# Fitting an antibody to a charged helical site on a RelE/ParE family toxin

A surface that mixes lysines, aspartates and tyrosines poses a chemical problem: a binder must cover its nonpolar parts while compensating any charges it takes out of water. Here such a surface, mostly helical, belongs to a type II toxin-antitoxin system RelE/ParE family toxin from Bacteroidota. The binder is an antibody Fv.

Target: MKPKFEVVFLKQAIDFMASLDSKTKKKVYYNIDKAKLENDPKLFKKLSGEIWEFRTKYNGLQYRLLAFWDKTDKSETLVLSTHGIVKKTDKIPKADIEKATKIRAEYFDQKD

Starting design: VH: QITLKESGPTLVKPTQTLTLTCTFSGFSLSELGVSVSWIRQPPGKALEWLASIYLLEFKVYNPSLKSRLTVTKDTSKNQVVLTMTNMDPVDTATYYCARVEDVYFAYWGQGTLVTVSS VL: DIQMTQSPSSLSTSVGDRVTITCRASQDIRNNLAWYQQKPGKAPKLLIYDATNLQSGVASRFSGSGSGTDFTFTISSLQPEDVATYFCQQGYSSPWTFGQGTKLEIK

Modelled complex:
């Protein structure tokens, strides 16, 4: 099967993944890989504005990796993950959406 | 039935690059959640995890060896390849590939002894 | 890196005896521990995962217990075919690490 997009982890997303124990990390990676092959809003969903989220429920916690699309490259569609958060509830704090939005702006500014 | 088998040179000179191939059957790296690892065991010593490779995104390396290791796959041939540069006599070990289930090594190849000597 | 310390390093006992091997992690690994059996010239065989769970096809005389940092592997009644080296492995944090092994022999 061919993936619909490639995923890039930006620095804070890398740090978030490194902070997870191996079982949790594997579950998060499994769901990201599944989201690349299937359209499933339980796994990858638009959150607000240009910000999307990868979603994993595991052992009573919710792991969210905020992300955005980069479709400017003709050869490859990218989804870039800005950072991750761990939640007991479904709601994403406004501050995290704002953080991801800022990181996206900086990414595209440097790309130009 | 899941099987794995390592192949490659058994004698390597210091500074040379080692290339080992893991050929497996009974599963595919096209399957979600499937990963293959390389592990080595110096004679009489503990096992040491080297690297893992997953379907789409992830190659994970032991940090102590990361600059020397590359893992790649050929899904059509059911193969995973380990490349280790700048071999040294301390790298003499039996090298295994294994299929990981969860965070544990559930299925192992038979292993191949690689001797590094001048 | 998480260090795994096994004891004893070797053990010699009789058929039918109860065997106990311990493994200590340098930090809390929850239940993320496996036990392997390795016979000479052979690859390791997974016996116990998640500290206490028997792998499919493994004899019920093998068992594991513990959590956190202290883990125990037990053979309830030693059989001749159990002569091997036994290793623990933590799966909590990368890099995944192994104990030094315990060589089990029959008197």
């Amino acid at each position: 099967m061919k993936p619909k997009f490639e995923v890039v982890f930006l620095k804070q997303a890398i740090d978030f993944m490194a902070s997870l124990d191996s079982k949790t990390k594997k579950k998060v990676y499994y769901n990201i890989d599944k989201a690349k092959l299937e359209n499933d809003p339980k796994l990858f969903k638009k959150l607000s504005g240009e910000i999307w989220e990868f979603r994993t429920k595991y052992n009573g916690l919710q792991y969210r990796l905020l992300a955005f699309w980069d479709k400017t490259d003709k050869s490859e569609t990218l989804v870039l993950s800005t950072h991750g958060i761990v939640k007991k509830t479904d709601k994403i704090p406004k501050a995290d959406i704002e953080k991801a939005t800022k990181i996206r702006a900086e990414y595209f500014d440097q790309k130009d | 039935q899941i099987t794995l088998k390592e192949s490659g040179p058994t004698l390597v000179k210091p500074t040379q690059t080692l290339t080992l191939t893991c050929t497996f059957s009974g599963f595919s790296l096209s399957e979600l959640g499937v990963s293959v690892s390389w592990i080595r065991q110096p004679p009489g010593k503990a096992l040491e995890w080297l690297a893992s490779i997953y379907l789409l995104e992830f190659k994970v390396y032991n940090p102590s060896l990361k600059s020397r290791l590359t893992v790649t796959k050929d899904t059509s041939k059911n193969q995973v390849v380990l490349t280790m540069t700048n071999m040294d006599p301390v790298d003499t070990a039996t090298y295994y590939c294994a299929r990981v289930e969860d965070v544990y090594f559930a299925y192992w190849g038979q292993g191949t002894l690689v001797t590094v000597s001048s | 890196d998480i260090q795994m310390t096994q004891s004893p390093s070797s053990l010699s006992t009789s058929v039918g005896d109860r065997v106990t091997i311990t493994c200590r992690a340098s930090q809390d690994i929850r239940n993320n521990l496996a036990w392997y059996q390795q016979k000479p010239g052979k690859a390791p065989k997974l016996l116990i995962y998640d500290a206490t769970n028997l792998q499919s096809g493994v004899a019920s005389r093998f068992s594991g217990s513990g959590s956190g940092t202290d883990f125990t592997f037990t053979i309830s009644s030693l059989q001749p075919e159990d002569v091997a080296t036994y290793f623990c492995q933590q799966g909590y944090s990368s890099p995944w690490t192994f104990g030094q092994g315990t060589k089990l022999e029959i008197k």

Binder residues are marked HC (heavy chain) or LC (light chain), and unmarked residues belong to the target. Numbering is sequential along each chain and follows no antibody scheme. Every structure is modeled, and every binding outcome is a prediction from the modeled interface, not a measurement. Each mutant is built on and compared with the running best, initially the starting design.

## HC L32->P

Proline replaces HC L32, which lies in CDR-H1 against Y30, D33, K34 and L37. Predicted binding after the substitution is weaker. Proline keeps only Y30, although HC G33 gains a backbone hydrogen bond to K26 and HC L55 meets D33. The compact ring probably covers too little of the helix, and the leucine stays.

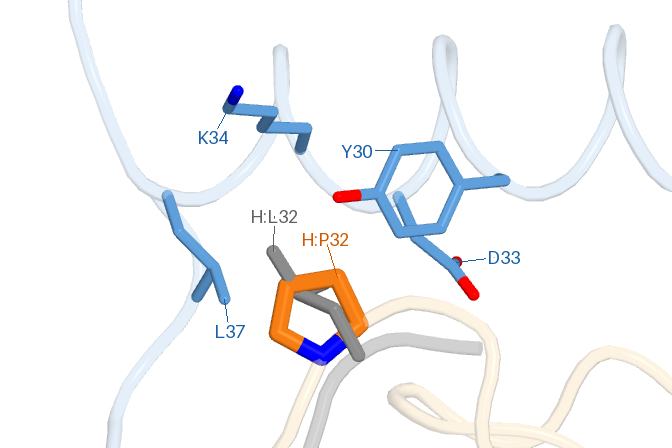
HC L32->P, with the old side chain gray, the new one orange, and target Y30, D33, K34 and L37 blue. Each close-up shows one of several predicted models, with close polar atoms joined by dashes; the text counts only contacts that most of the models share.

## HC L32->R, HC G33->V and HC D102->W

This mutant changes the same leucine, HC G33, which grazes Y30, and HC D102, which forms a salt bridge with K23 and a backbone hydrogen bond to K26. Modeled binding suffers greatly. No reliable pose emerges, so contacts cannot explain the loss or assign it to one substitution. None is kept.

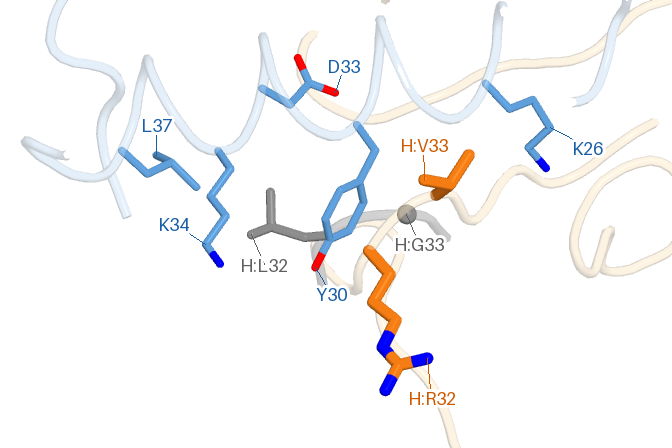
HC L32->R and HC G33->V laid onto the earlier pose, beside target K26, Y30, D33, K34 and L37.

## HC S35->E

HC S35, in CDR-H1, has no steady contact with the target. After its change to glutamate, the predicted affinity is higher. The longer, acidic side chain forms a salt bridge with K26, which apparently outweighs the loss of contact between HC L32 and D33. This mutant becomes the running best.

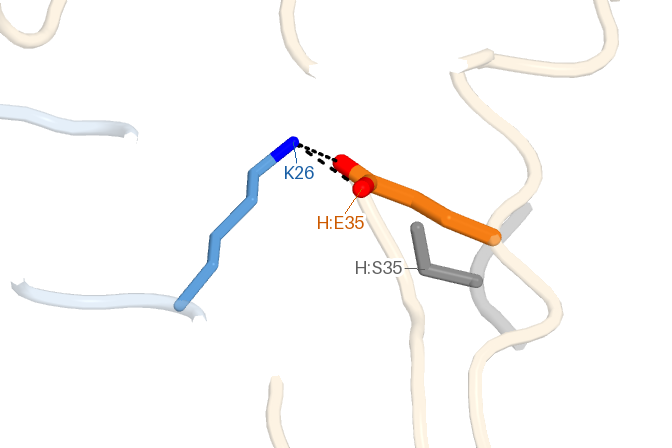
HC S35->E beside target K26.

## HC E57->D, HC V60->F and LC S94->Y

In the running best, HC E57 and HC V60 of CDR-H2 make no lasting target contact, and LC S94 of CDR-L3 only brushes S22. With all three substitutions introduced, the computed affinity rises.

HC F60 now rests on Y29 and LC Y94 on S22 and K25, while HC D57 just reaches D33. HC Y54 gains a hydrogen bond to the K26 backbone, and HC L56 leaves L37. The new rings plausibly fill space that smaller residues leave open, but their effects are not separated. All three substitutions carry forward.

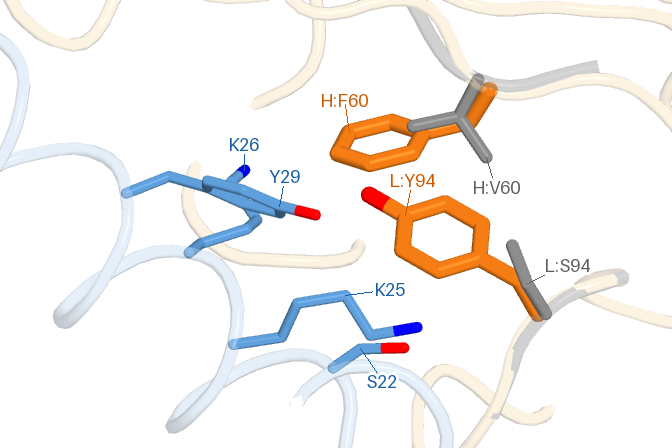
LC S94->Y and HC V60->F with target S22, K25, K26 and Y29.

## LC R30->Y

Tyrosine replaces LC R30, the CDR-L1 salt-bridge partner of D21. Predicted binding afterward is about the same. The tyrosine finds no steady partner, but LC N32 gains a hydrogen bond to K23, and LC G91 and LC S93 gain backbone hydrogen bonds to S22. These may offset the lost bridge. The arginine stays.

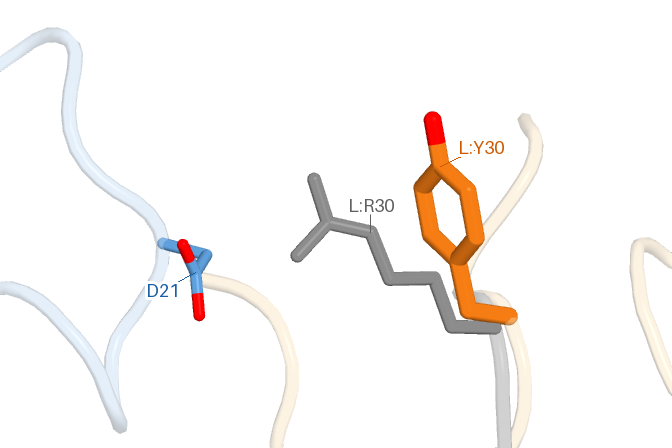
LC R30->Y beside target D21.

## HC F58->V

HC F58, in CDR-H2, lies against F9, Y29 and D33. With valine in its place, modeled binding improves. Valine touches only Y29, but HC L56 regains L37 and HC F60 extends to K25. A smaller residue may let its neighbors settle more closely on the helix. This mutant is the new running best.

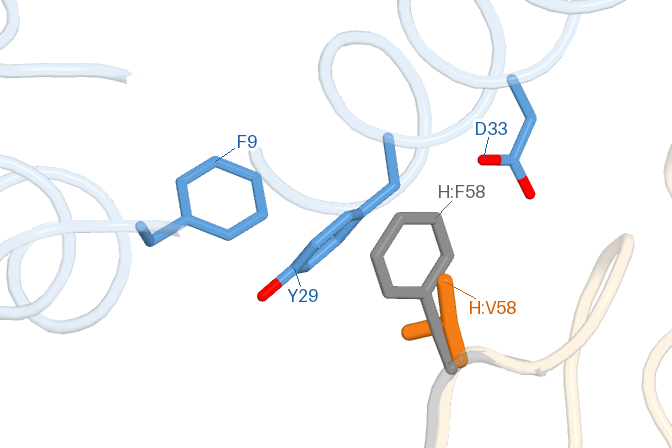
HC F58->V with target F9, Y29 and D33.

## HC G33->R

HC G33 has no side chain and scarcely meets Y30. After its change to arginine, the expected affinity is essentially the same. The arginine lies against Y30, perhaps gaining only enough to pay for ordering a flexible side chain. It is not carried forward.

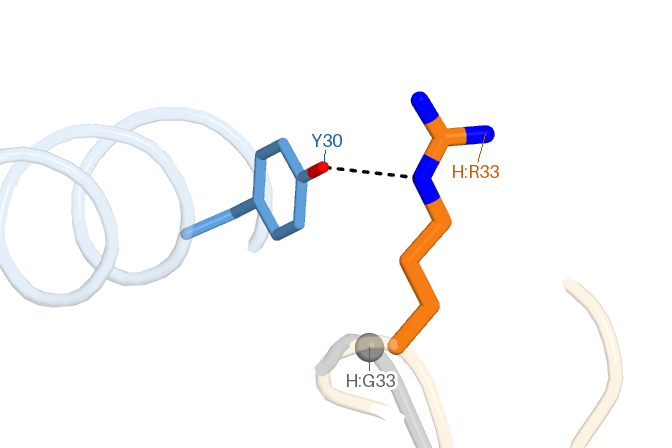
HC G33->R beside target Y30.

## HC E35->W

HC E35 supplies the salt bridge to K26. With tryptophan introduced, the predicted affinity falls sharply. The indole touches K26 but cannot balance its charge. HC Y54 loses both its packing and its hydrogen bond with K26, and HC L55 leaves Y29, despite new contacts elsewhere with K23, D33 and K36. Lost charge pairing and crowding probably both contribute, and the glutamate stays.

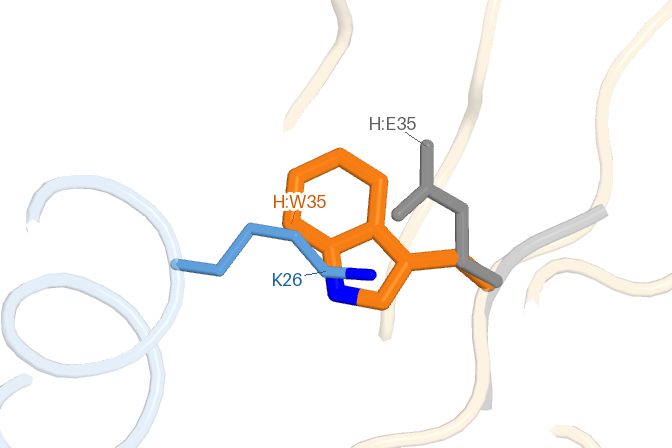
HC E35->W beside target K26.

## LC Y92->K

LC Y92, in CDR-L3, rests on D21 and forms backbone hydrogen bonds with S22. Computed binding after the change to lysine is about the same. Lysine preserves these contacts, likely because backbone bonds depend little on the side chain. The running best is unchanged.

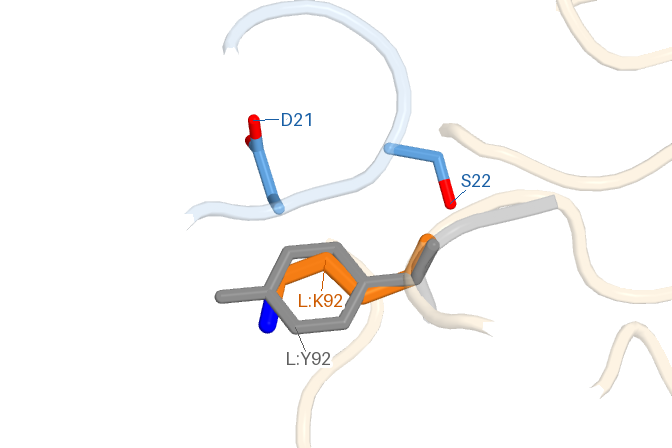
LC Y92->K with target D21 and S22.

## HC Y54->W, HC D102->Q and LC N32->W

HC Y54 lies against K26 and bonds to its backbone, HC D102 pairs with K23, and LC N32 also touches K23. When all three are replaced, predicted binding suffers badly.

HC W54 still touches K26 but lacks the hydrogen bond. HC Q102 keeps only the backbone bond to K26, and LC W32 covers D21 and K23. Trading polar contacts for bulk may be the cause, although no single substitution can be blamed. The mutant is set aside.

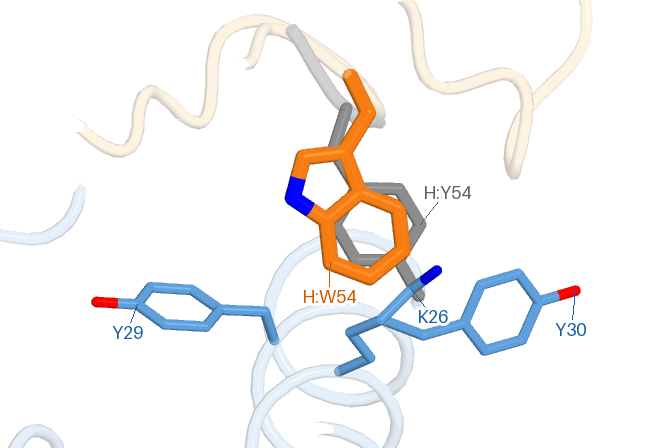
HC Y54->W with target K26, Y29 and Y30.

## HC L32->Q, HC Y54->R and LC N32->S

At this stage HC L32 contacts Y30 and K34, HC Y54 holds K26, and LC N32 meets K23. After these substitutions, the modeled affinity is far lower. The complex cannot be placed with confidence, so any explanation is tentative; repulsion between HC R54 and K26 is one possibility. The running best stands.

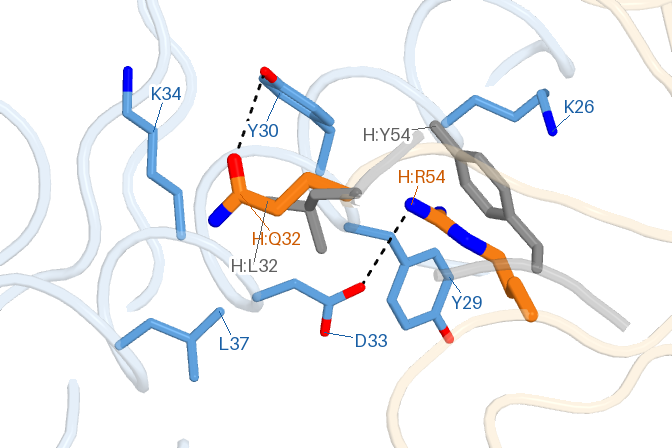
HC L32->Q and HC Y54->R laid onto the earlier pose, with target K26, Y29, Y30, D33, K34 and L37.

## LC R30->N

LC R30 still pairs with D21. With asparagine introduced, the predicted affinity holds about steady. The bridge disappears, and LC N32 gains a hydrogen bond to K23. Together with the tyrosine mutant, this suggests that the bridge adds little net stability. The substitution is not kept.

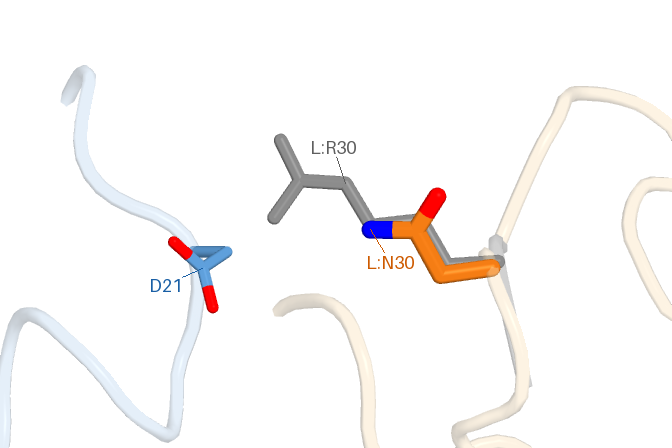
LC R30->N beside target D21.

## LC S93->Q

LC S93 makes only glancing contact with S22. Expected binding after the change to glutamine is much the same. Glutamine likewise skims S22, while LC Y94 adds a backbone hydrogen bond to it. The side chain seems peripheral, and the serine stays.

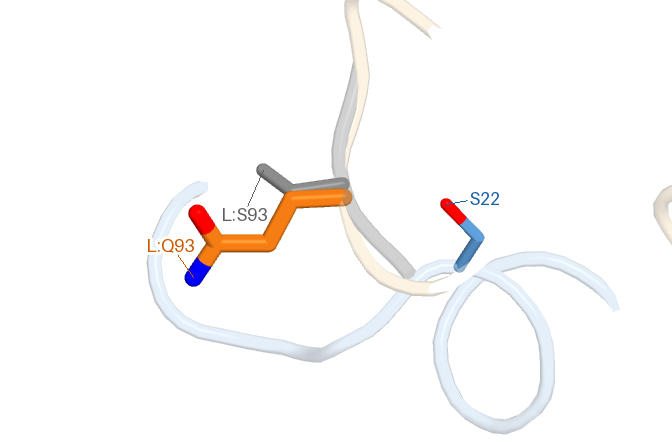
LC S93->Q beside target S22.

## HC Y54->L, HC L56->S and LC N32->D

HC Y54 engages K26, and LC N32 touches K23. HC L56 covers D33 and L37, with a backbone hydrogen bond to D33. With the three replaced, computed binding suffers.

HC L54 contacts Y29 instead of K26, HC S56 hydrogen-bonds to D33 but loses the packing, and HC L55 leaves Y29 and Y30. LC D32 forms a salt bridge with K23 but sits near the like-charged D21. Lost CDR-H2 packing may outweigh the new polar contacts, though the effects are entangled. None carries forward.

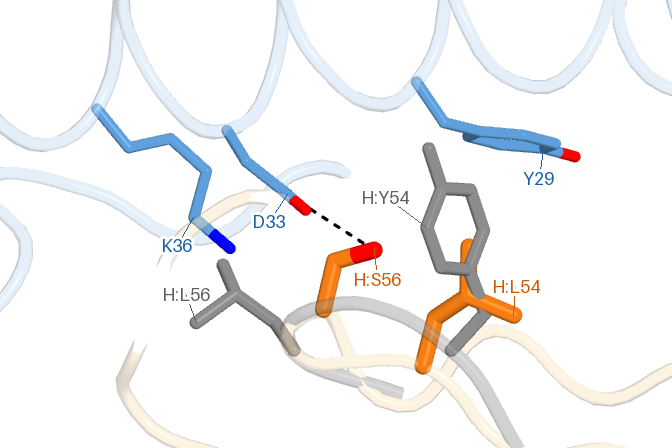
HC L56->S and HC Y54->L, with the old binder laid onto the new pose, beside target Y29, D33 and K36.

## HC D102->A

HC D102, in CDR-H3, lies against K23 and pairs with its charge. After truncation to alanine, the predicted affinity is about the same. The K23 contacts vanish, but the backbone bond to K26 survives and LC N32 hydrogen-bonds to K23. Since LC D50 also pairs with K23, the heavy-chain carboxylate may be redundant. The running best keeps its aspartate.

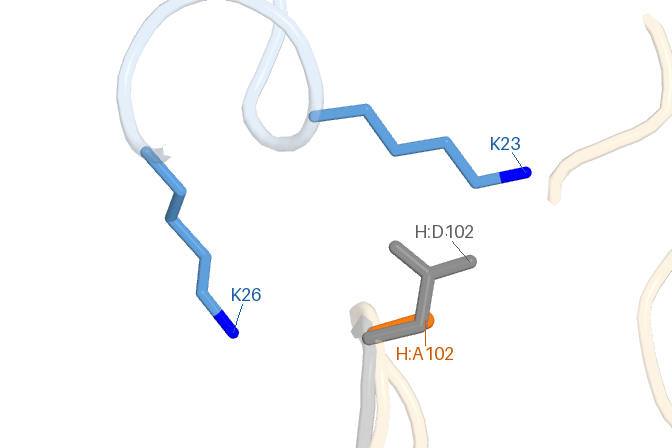
HC D102->A with target K23 and K26.

## HC F60->L

HC F60 spans K25 and Y29. With leucine introduced, the modeled affinity falls. Leucine holds neither residue, and new contacts of HC Y54 with Y29 and HC L56 with K36 do not compensate. Valine also lacks steady contact here, so the ring's reach and flat face probably matter. The phenylalanine stays.

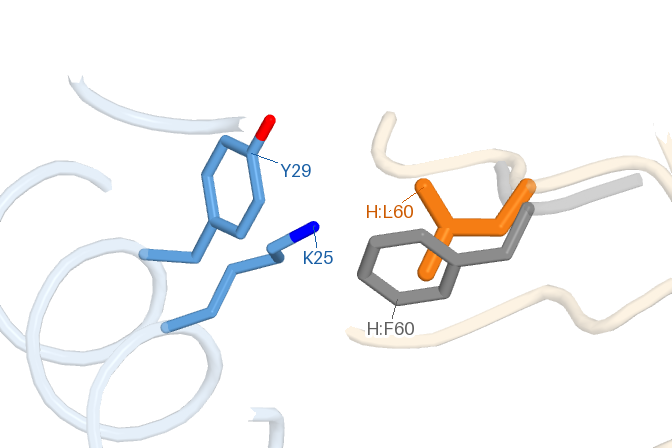
HC F60->L with target K25 and Y29.

## HC L32->W

Tryptophan replaces HC L32, which touches Y30 and K34. Predicted binding afterward is about the same. The indole hydrogen-bonds to Y30 and spreads over Y30, D33, K34 and L37. Leucine perhaps already provides most of the useful coverage that proline lacks, and it is retained.

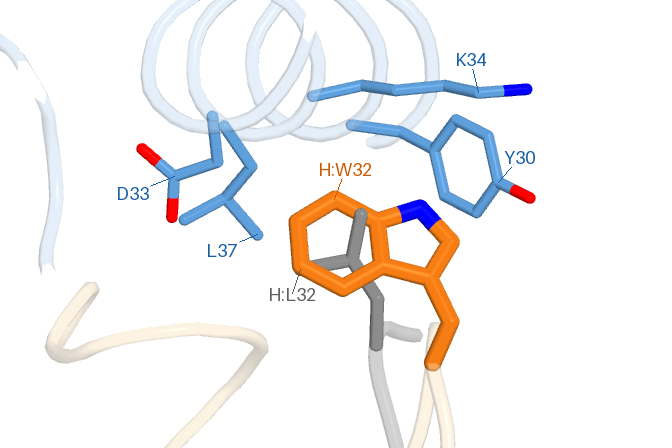
HC L32->W with target Y30, D33, K34 and L37.

## HC G33->W

Tryptophan replaces HC G33, at the fringe of Y30. Computed binding is essentially unaffected. Like arginine, it leans on Y30 without evident benefit, suggesting room for bulk but little reward. The glycine stays.

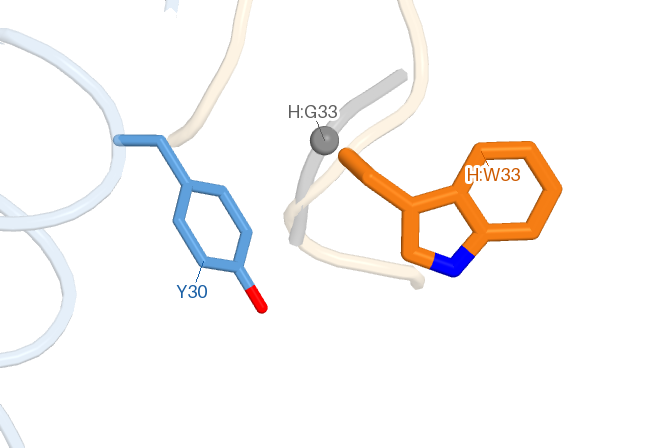
HC G33->W beside target Y30.

## What this target wants from a binder

The overall best carries HC S35->E, HC E57->D, HC F58->V, HC V60->F and LC S94->Y. Its interface is modeled with confidence, and it is predicted to bind far more strongly than the starting design.

Final design: VH: QITLKESGPTLVKPTQTLTLTCTFSGFSLSELGVEVSWIRQPPGKALEWLASIYLLDVKFYNPSLKSRLTVTKDTSKNQVVLTMTNMDPVDTATYYCARVEDVYFAYWGQGTLVTVSS VL: DIQMTQSPSSLSTSVGDRVTITCRASQDIRNNLAWYQQKPGKAPKLLIYDATNLQSGVASRFSGSGSGTDFTFTISSLQPEDVATYFCQQGYSYPWTFGQGTKLEIK

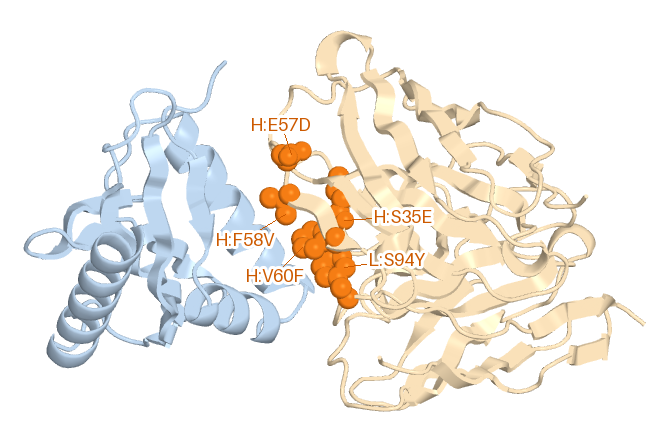
The final complex, with the target pale blue, the binder pale orange and the side chains that differ from the start as orange spheres.

The predictions most clearly favor an acid at HC 35 to pair with K26, an aromatic ring at HC 60 over K25 and Y29, and a compact side chain at HC 58. At HC 32 they favor a sizable hydrophobic residue against Y30 and K34. Tyrosine at HC 54, leucine at HC 56 and tyrosine at LC 94 also appear useful, though that evidence comes only from combined substitutions.

The salt bridges of LC R30 and HC D102 each seem dispensable alone, and HC 33, LC 92 and LC 93 tolerate the single substitutions tried. The predictions disfavor proline at HC 32, tryptophan at HC 35, a smaller aliphatic residue at HC 60, and combinations that disturb the contacts between HC Y54 and K26.